# Four strands against an arginine: a minibinder on THEM4

One arginine on this target sits in a strand with a phenylalanine and a tyrosine from the binder resting against it. Keep it in mind as we go through the changes. The target is acyl-coenzyme A thioesterase THEM4 from Bacteria division WOR-3, possibly one domain of it; thioesterases of this kind cut acyl groups from coenzyme A. Everything here, structures and outcomes alike, is computed, with each change judged by a structure prediction model's confidence in the interface, and nothing is measured.

The target sequence: MPVKNSGNCFACGPNNEHGLRLDIRPNTEGVEFVFTPPARFQGWDGIVHGGIVSTLLDELIAWACSDRGFEAVTGELVVRFRKPLPVGRPVRGIGRIVREKGRLLVGESRLLDEAGETIAEAGGKMMKA

The 76-residue minibinder we start from: QNYEVDQYSIIVPKKKAEKLLKDFKKFAKKNGLKEEPAKYPFYVYKSKDGKYAAHFYMSKYKDGNYNVYIALIYKQ

Co-folded model of the target and the binder:
């Protein structure tokens, strides 16, 4: 399944002025970002929208696939929300691939606050393009 | 509206990352920001009135290099 990226991705696209513009980079275990959500991504006052939290978690898994050399499309994302993510506070995202079988990549992602506590986490089933 | 955020990241050698942290702390203190509790390697500074904040994080990259993340936050 061919896919194309022209830099306009909502999550990491540098050319999407309305997006998150996440700067996702490899680390020793997979991929990561650090991001401080501005207020425009809130749902309830002062709290990042759950859909945005889900986008953060999905993108980490997608980049973990890319870090292994694969473009992949999300087939399933299961998100557990542990606590609200406040706007204006830093969040660290981490993502990694935990299993590869044929066209299937199984990934995990997690958002951590500045105290190292989990804000939300996800498991994902990604299909190689 | 409530929070405007300028944030930046870079990959640098370890020695440069340590210098960036030192300069970040000096910048924060020069601008009257106070250090808030955070787990290493996060460093969080906020102004007393809550209008300004600065955040620093670093992590190992590869080949002796580090990811460095810096954010400046202001609340309107």
């Amino acid at each position: 399944m061919p896919v194309k990226n022209s830099g306009n991705c909502f999550a990491c696209g540098p050319n999407n002025e309305h997006g998150l513009r996440l700067d996702i980079r490899p680390n020793t275990e997979g991929v990561e970002f650090v991001f401080t959500p501005p207020a425009r991504f809130q749902g309830w006052d002062g709290i990042v929208h759950g859909g945005i939290v889900s986008t953060l978690l999905d993108e980490l898994i997608a980049w973990a696939c890319s870090d292994r050399g694969f473009e992949a499309v999300t087939g399933e994302l299961v998100v557990r929300f542990r606590k609200p993510l406040p706007v204006g506070r830093p969040v660290r995202g981490i993502g990694r691939i935990v299993r590869e079988k044929g066209r299937l990549l199984v990934g995990e992602s997690r958002l951590l606050d500045e105290a190292g506590e989990t804000i939300a986490e996800a498991g994902g089933k990604m299909m190689k393009a | 509206q409530n929070y405007e955020v300028d944030q930046y990241s870079i990959i640098v050698p370890k020695k440069k990352a340590e210098k960036l942290l030192k300069d970040f702390k000096k910048f924060a203190k020069k601008n009257g920001l106070k250090e808030e509790p955070a787990k290493y390697p996060f460093y969080v500074y906020k102004s007393k009135d809550g209008k300004y904040a600065a955040h620093f994080y670093m992590s190992k990259y590869k080949d002796g290099n580090y990811n460095v993340y810096i954010a400046l936050i202001y609340k309107q």

That arginine is the target's R92, and the binder residues on it are F42 and Y57. Nearby are the target's V34 and P90, and its acidic E32 and E114. Further along lie the target's R25 and P26, then F35 and T36. The binder meets all this mainly with four strands. Each variant is built on the incumbent, the best design so far.

1. Y61M + Y69E. Against the target, this variant is predicted to perform worse than the incumbent. Both tyrosines are on the binder's outer strands: Y61 rests on the target's P26, while Y69 covers E32, F33 and V34 and hydrogen-bonds to E32. The model gives no trustworthy placement for either new side chain. My inference is that a glutamate at 69 brings negative charge towards the target's E32, though the two changes can't be separated. The incumbent stays.

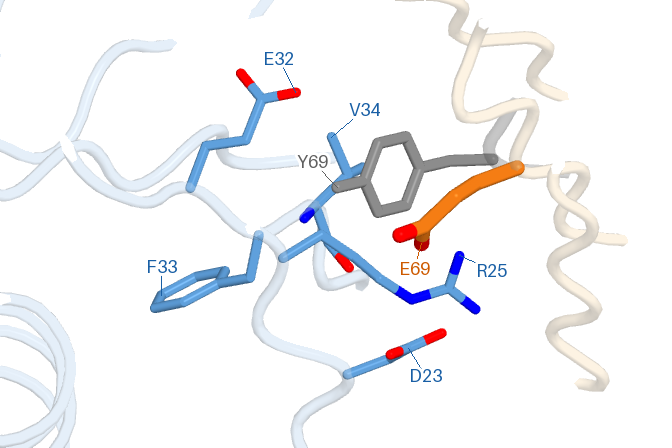
Y69E with the target's D23, R25, E32, F33 and V34: old side chain gray, new one orange, target residues blue. Throughout, dashed lines are the polar contacts of just the one model drawn; the text counts only contacts that most of the models share.

2. F42I + Y61W. So, this variant versus the incumbent: it is predicted to bind weaker. F42, on the binder's second strand, lies against the target's V34, P90, R92 and E114. Isoleucine is still greasy but has no aromatic ring to set against R92, which may be part of the loss. Neither new residue is placed reliably, and the tryptophan at 61 may share the blame. The incumbent stays.

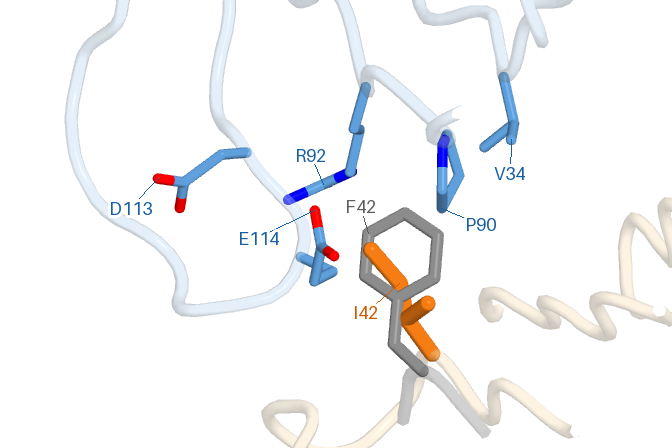
F42I beside the target's V34, P90, R92, D113 and E114.

3. Q7V in the binder: likely a poorer binder than the incumbent. This change comes alone, so the result belongs to it. Q7, on the first strand, touches the target's F35, and its side chain hydrogen-bonds to the backbone of T36. Valine can't make a side-chain hydrogen bond, and that is the likely cost, although its modelled position is uncertain. The incumbent stays.

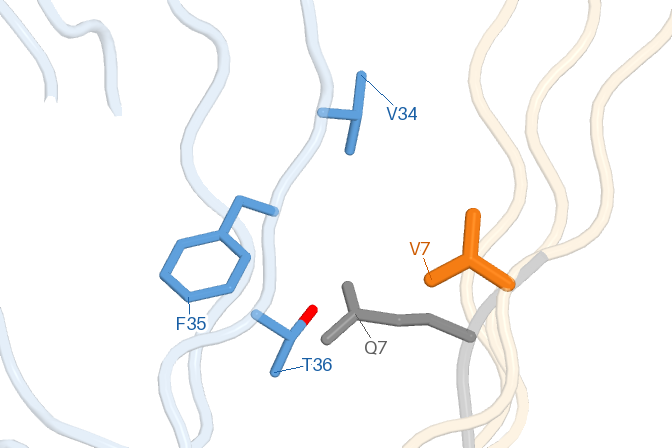
Q7V with the target's V34, F35 and T36.

4. I11T leaves the hold of the binder on the target, versus the incumbent, tighter by the model's prediction. Again it is a single change. I11, at the end of the first strand, lies against the target's R25; T11 hydrogen-bonds to that arginine instead. A polar side chain probably suits a charged neighbour better than a greasy one does. The binder's Y61 also reaches the target's N27, and Y69 now touches R25. I11T is carried forward, and this design is the new incumbent.

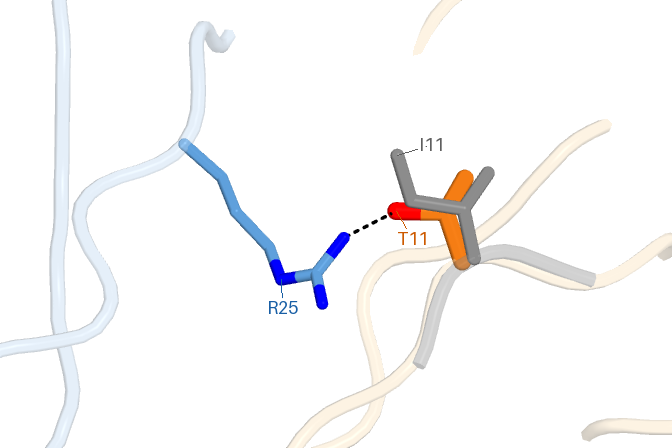
I11T at the target's R25.

5. Q7T + Y69N. The way I see it, this variant is a predicted loss for binding. T7 finds no lasting contact on the target, so the hydrogen bond to T36's backbone goes. N69 keeps only V34, where Y69 had covered R25, E32, F33 and V34. The binder's S9 also loses its hydrogen bonds to the target's R25, while Y57 gains one to E32. Both new side chains are smaller, which probably costs contact, but the pair can't be split. The incumbent stays.

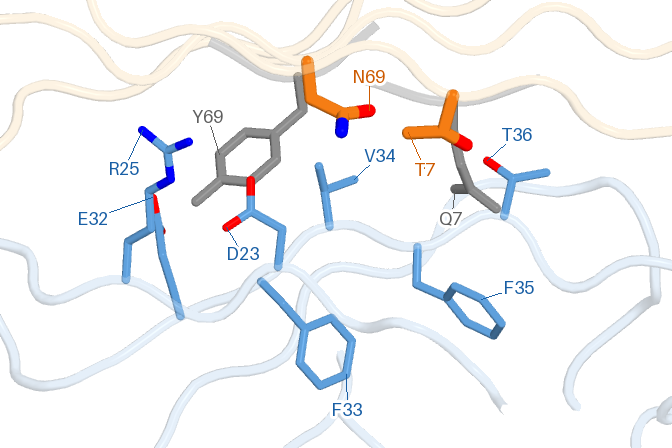
Y69N and Q7T with the target's D23, R25, E32, F33, V34, F35 and T36.

6. V5I + T11K. Against the target, this variant is predicted to perform on a par with the incumbent. I5, on the first strand, keeps V5's contacts with the target's T36 and P38, as you'd expect from one greasy side chain replacing another. K11 loses the hydrogen bond to R25 and settles on nothing. Elsewhere the binder's N67 picks up a hydrogen bond to R25, and Y69 one to the backbone of T36, which may offset the loss. The incumbent stays.

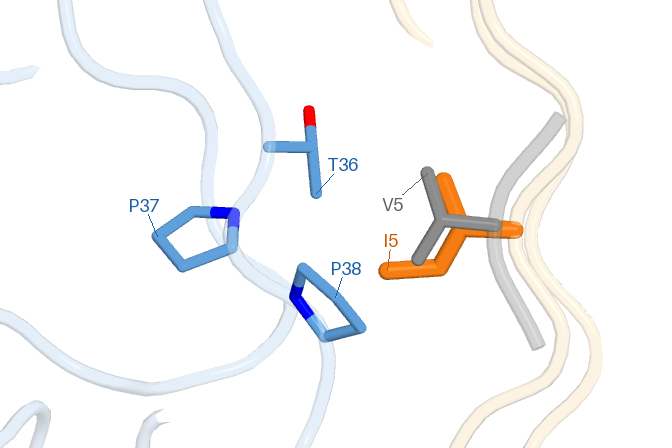
V5I with the target's T36, P37 and P38.

7. S9K + I10R. So, this variant versus the incumbent: it is predicted to bind much weaker. S9, on the first strand, hydrogen-bonds to the target's D23 and R25; I10 next door only grazes R25. The change puts two positive side chains near a positive residue, and repulsion is a fair inference. The model can't place either one with confidence, and the variant doesn't tell us which does more harm. The incumbent stays.

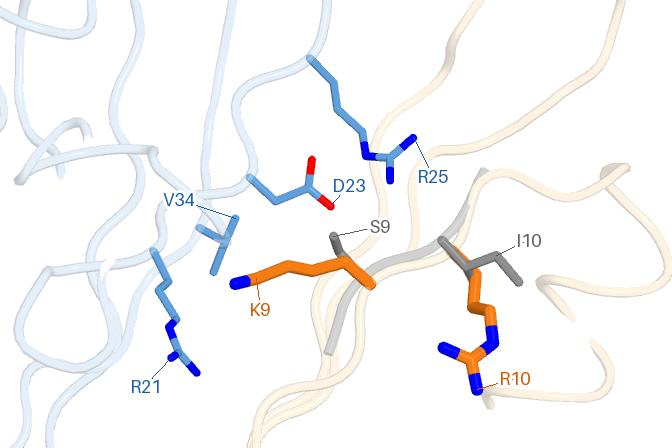
S9K and I10R with the target's R21, D23, R25 and V34.

8. I10T + F42E in the binder: likely a far poorer binder than the incumbent. F42 is the broad contact on the target's V34, P90, R92 and E114. Glutamate might have paired with R92, but it also brings negative charge towards E114 and gives up the ring. That could explain much of the drop, though I10T is in the mix and neither side chain has a dependable position. The incumbent stays.

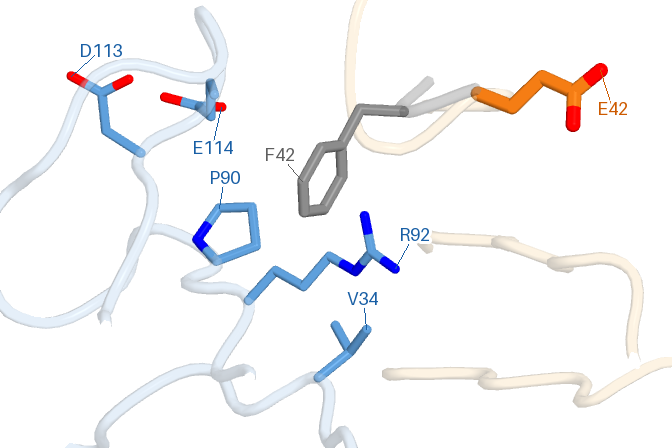
F42E with the target's V34, P90, R92, D113 and E114.

9. K39E + Y61L leaves the hold of the binder on the target, versus the incumbent, as it was, according to the prediction. K39 sits in a loop, where its backbone pairs with the backbone of the target's E114 and it rests on A115. E39 keeps both contacts, so the backbone probably matters more here than the side chain. L61 has only slight contact with the target's R25 and P26. S9 loses its hydrogen bonds to R25, while Y69 gains contact with F35 and T36. The incumbent stays.

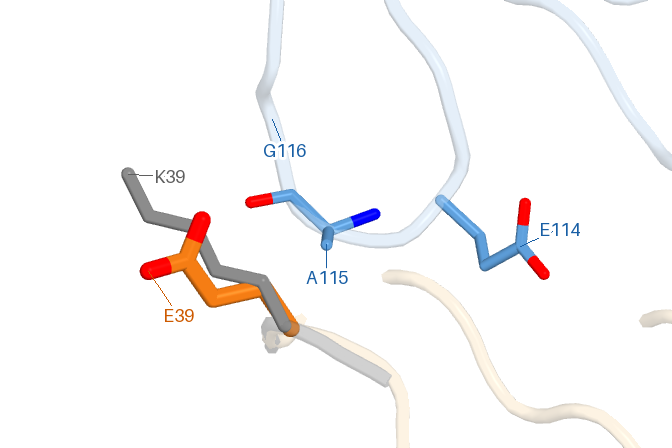
K39E with the target's E114, A115 and G116.

10. T11Y + A38N. The way I see it, this variant is a predicted loss for binding. Y11 only brushes the target's R25, without the hydrogen bond that T11 makes. N38, in the binder's loop, drops A38's contact with the target's E114. K39 gains a salt bridge to E114 but loses its backbone pairing there, and F42 comes away from R92. A bulky ring may simply fit poorly at 11, but A38N could be just as responsible. The incumbent stays.

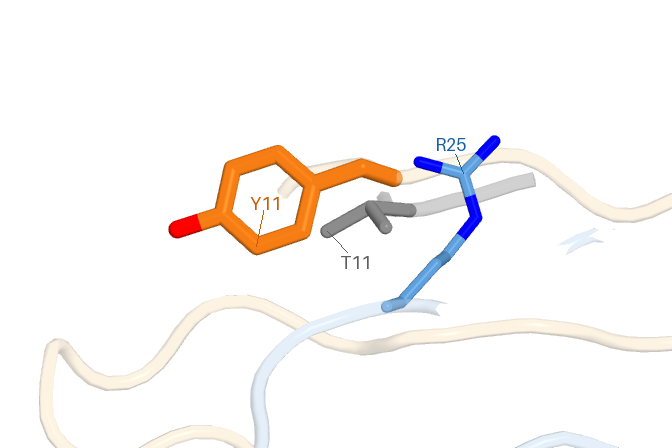
T11Y at the target's R25.

11. Q1S + A71L. Against the target, this variant is predicted to perform far worse than the incumbent. On paper L71, on the fourth strand, looks helpful: A71 only skims the target's T36, while leucine rests on V34, F35 and T36. Yet the binder's Y3 loses V87, V5 loses P38 and Q7 loses F35. The larger side chain may push the first strand out of place. S1 makes only slight contact with A39. The incumbent stays.

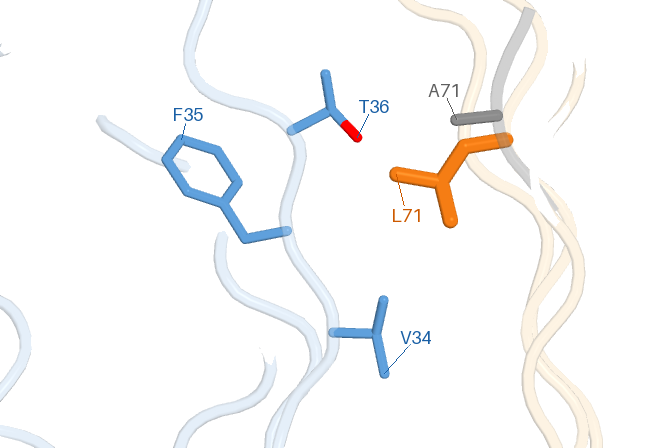
A71L with the target's V34, F35 and T36.

12. N2Y + T11W. So, this variant versus the incumbent: it is predicted to bind weaker. W11 just grazes the target's R25 and P26, and T11's hydrogen bond to R25 is gone. S9 loses its hydrogen bonds to D23 and R25 as well, while Y69 gains contact with F35 and T36. Bulk at 11 is again the likely trouble. Y2, in the N-terminal loop, touches A39 as lightly as N2 did, though its part isn't isolated. The incumbent stays.

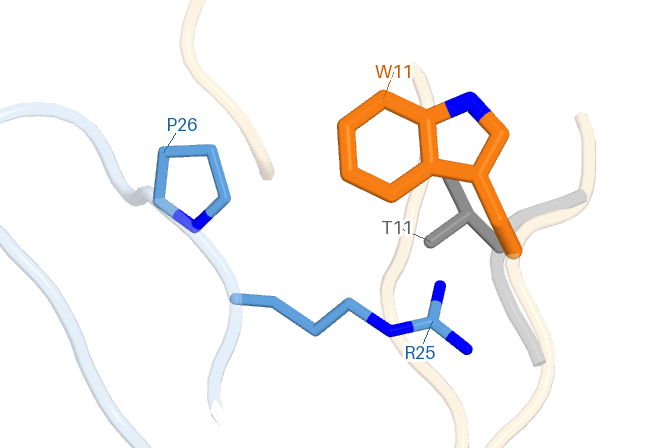
T11W with the target's R25 and P26.

13. K46Q + I73V in the binder: likely a better binder than the incumbent. K46, on the second strand, holds a positive charge close to the target's R89. Glutamine removes that clash of like charges, which is my best guess at the gain. V73, on the fourth strand, is smaller than I73 and touches T36 and G88 only lightly. The binder's E36 also forms a salt bridge with R89. The two changes are untested apart; both are carried forward in the new incumbent.

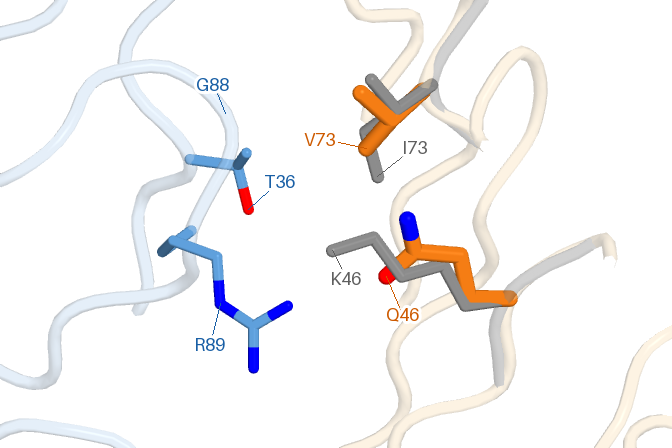
I73V and K46Q with the target's T36, G88 and R89.

14. Q7H + H55E leaves the hold of the binder on the target, versus the incumbent, looser by prediction. H7 keeps Q7's contact with F35 and its hydrogen bond to T36's backbone. E55, on the third strand, keeps the hydrogen bond to T36 and the contact with P90 but comes off R89. Y3 loses its backbone pairing with the target's A39, and V44 loses E114. These shifts are modest, and the contacts don't clearly explain the result. The incumbent stays.

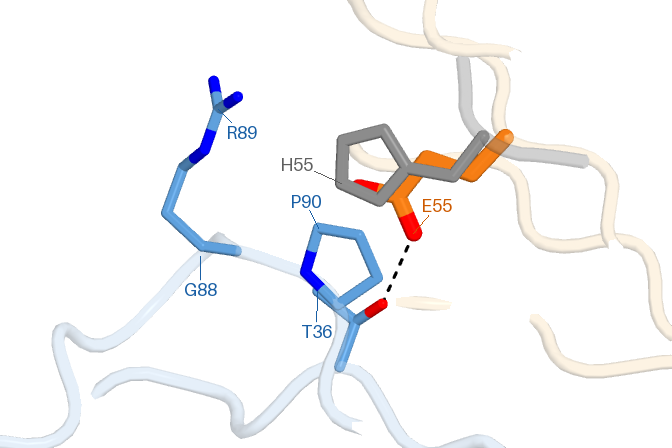
H55E with the target's T36, G88, R89 and P90.

15. D63N + N67H. The way I see it, this variant is a predicted gain for binding. Residue 63 is in a binder loop and has no lasting target contact before or after. H67, on the fourth strand, keeps N67's contact with R25 and its hydrogen bond to the backbone of P26, but loses the one to E32. H55 also gains contact with T36. That is a small return, so the contacts leave the gain largely unexplained. Both changes are carried forward, and we have a new incumbent.

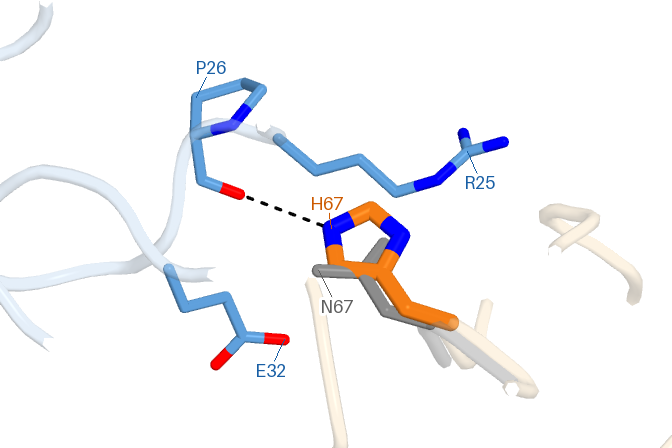
N67H with the target's R25, P26 and E32.

16. Y57W + S59D. Against the target, this variant is predicted to perform far worse than the incumbent. Both residues are on the third strand. W57 still covers V34 and R92, and adds E32, but Y57's hydrogen bond to R92 is lost. S59 hydrogen-bonds to the target's E32; D59 sets a negative charge near that same glutamate. Repulsion there is a plausible reason, with the lost hydrogen bond perhaps adding to it. The incumbent stays.

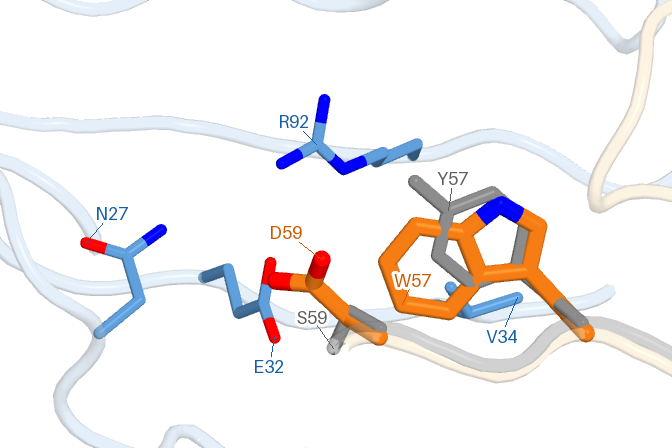
Y57W and S59D with the target's N27, E32, V34 and R92.

17. P37L + Y57F. So, this variant versus the incumbent: it is predicted to bind much weaker. F57 keeps its ring on the target's V34 and R92 but has no hydroxyl, so the hydrogen bond to R92 goes. That may be a real cost. L37, in the binder's loop, gains contact with the target's E114, while its neighbour A38 loses it, and S9 drops its hydrogen bonds to R25. Either change could be behind the fall. The incumbent stays.

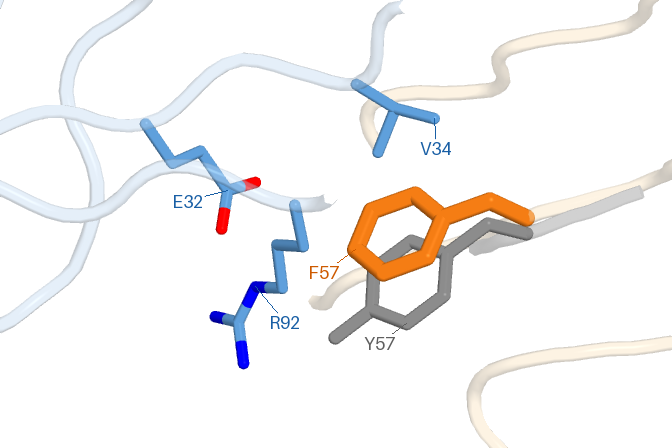
Y57F with the target's E32, V34 and R92.

So the best design overall is the one from variant 15. It differs from the start by I11T, K46Q, D63N, N67H and I73V, and is predicted to bind far better than the start did.

The final binder: QNYEVDQYSITVPKKKAEKLLKDFKKFAKKNGLKEEPAKYPFYVYQSKDGKYAAHFYMSKYKNGNYHVYIALVYKQ

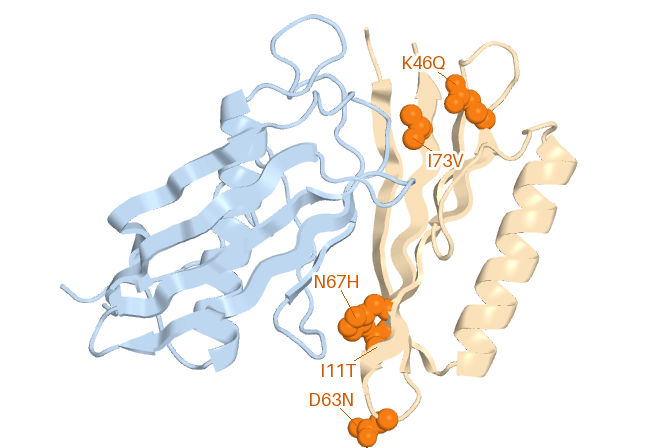
The whole final complex, target pale blue and binder pale orange, with the side chains that differ from the start as orange spheres.

What does this target want from a binder? Around the target's R92 and V34, the predictions favor aromatic residues at binder positions 42 and 57, with a tyrosine at 57 that also hydrogen-bonds to R92. Replacements at both positions always came with a second change, so that advice is strong but not proven.

Along the first strand, they favor glutamine at 7, where valine alone does worse, and a small polar residue at 11 facing R25. Threonine beats isoleucine there in a clean comparison; lysine seems tolerated, while tyrosine and tryptophan appear in weaker variants. Keep serine at 9. At 69, a tyrosine spanning R25 to V34 looks better than glutamate or asparagine.

Mind the charges. The predictions speak against adding positive side chains at 9 and 10 near R25, and acids near E32 or E114. An uncharged residue at 46, close to R89, looks better than lysine. Position 39 seems forgiving, since its backbone does the work.

Finally, more contact isn't always better: leucine at 71 touches more of the target, yet its variant falls far behind. And where changes came in pairs, as with K46Q + I73V and D63N + N67H, the next useful experiment is to test each one alone.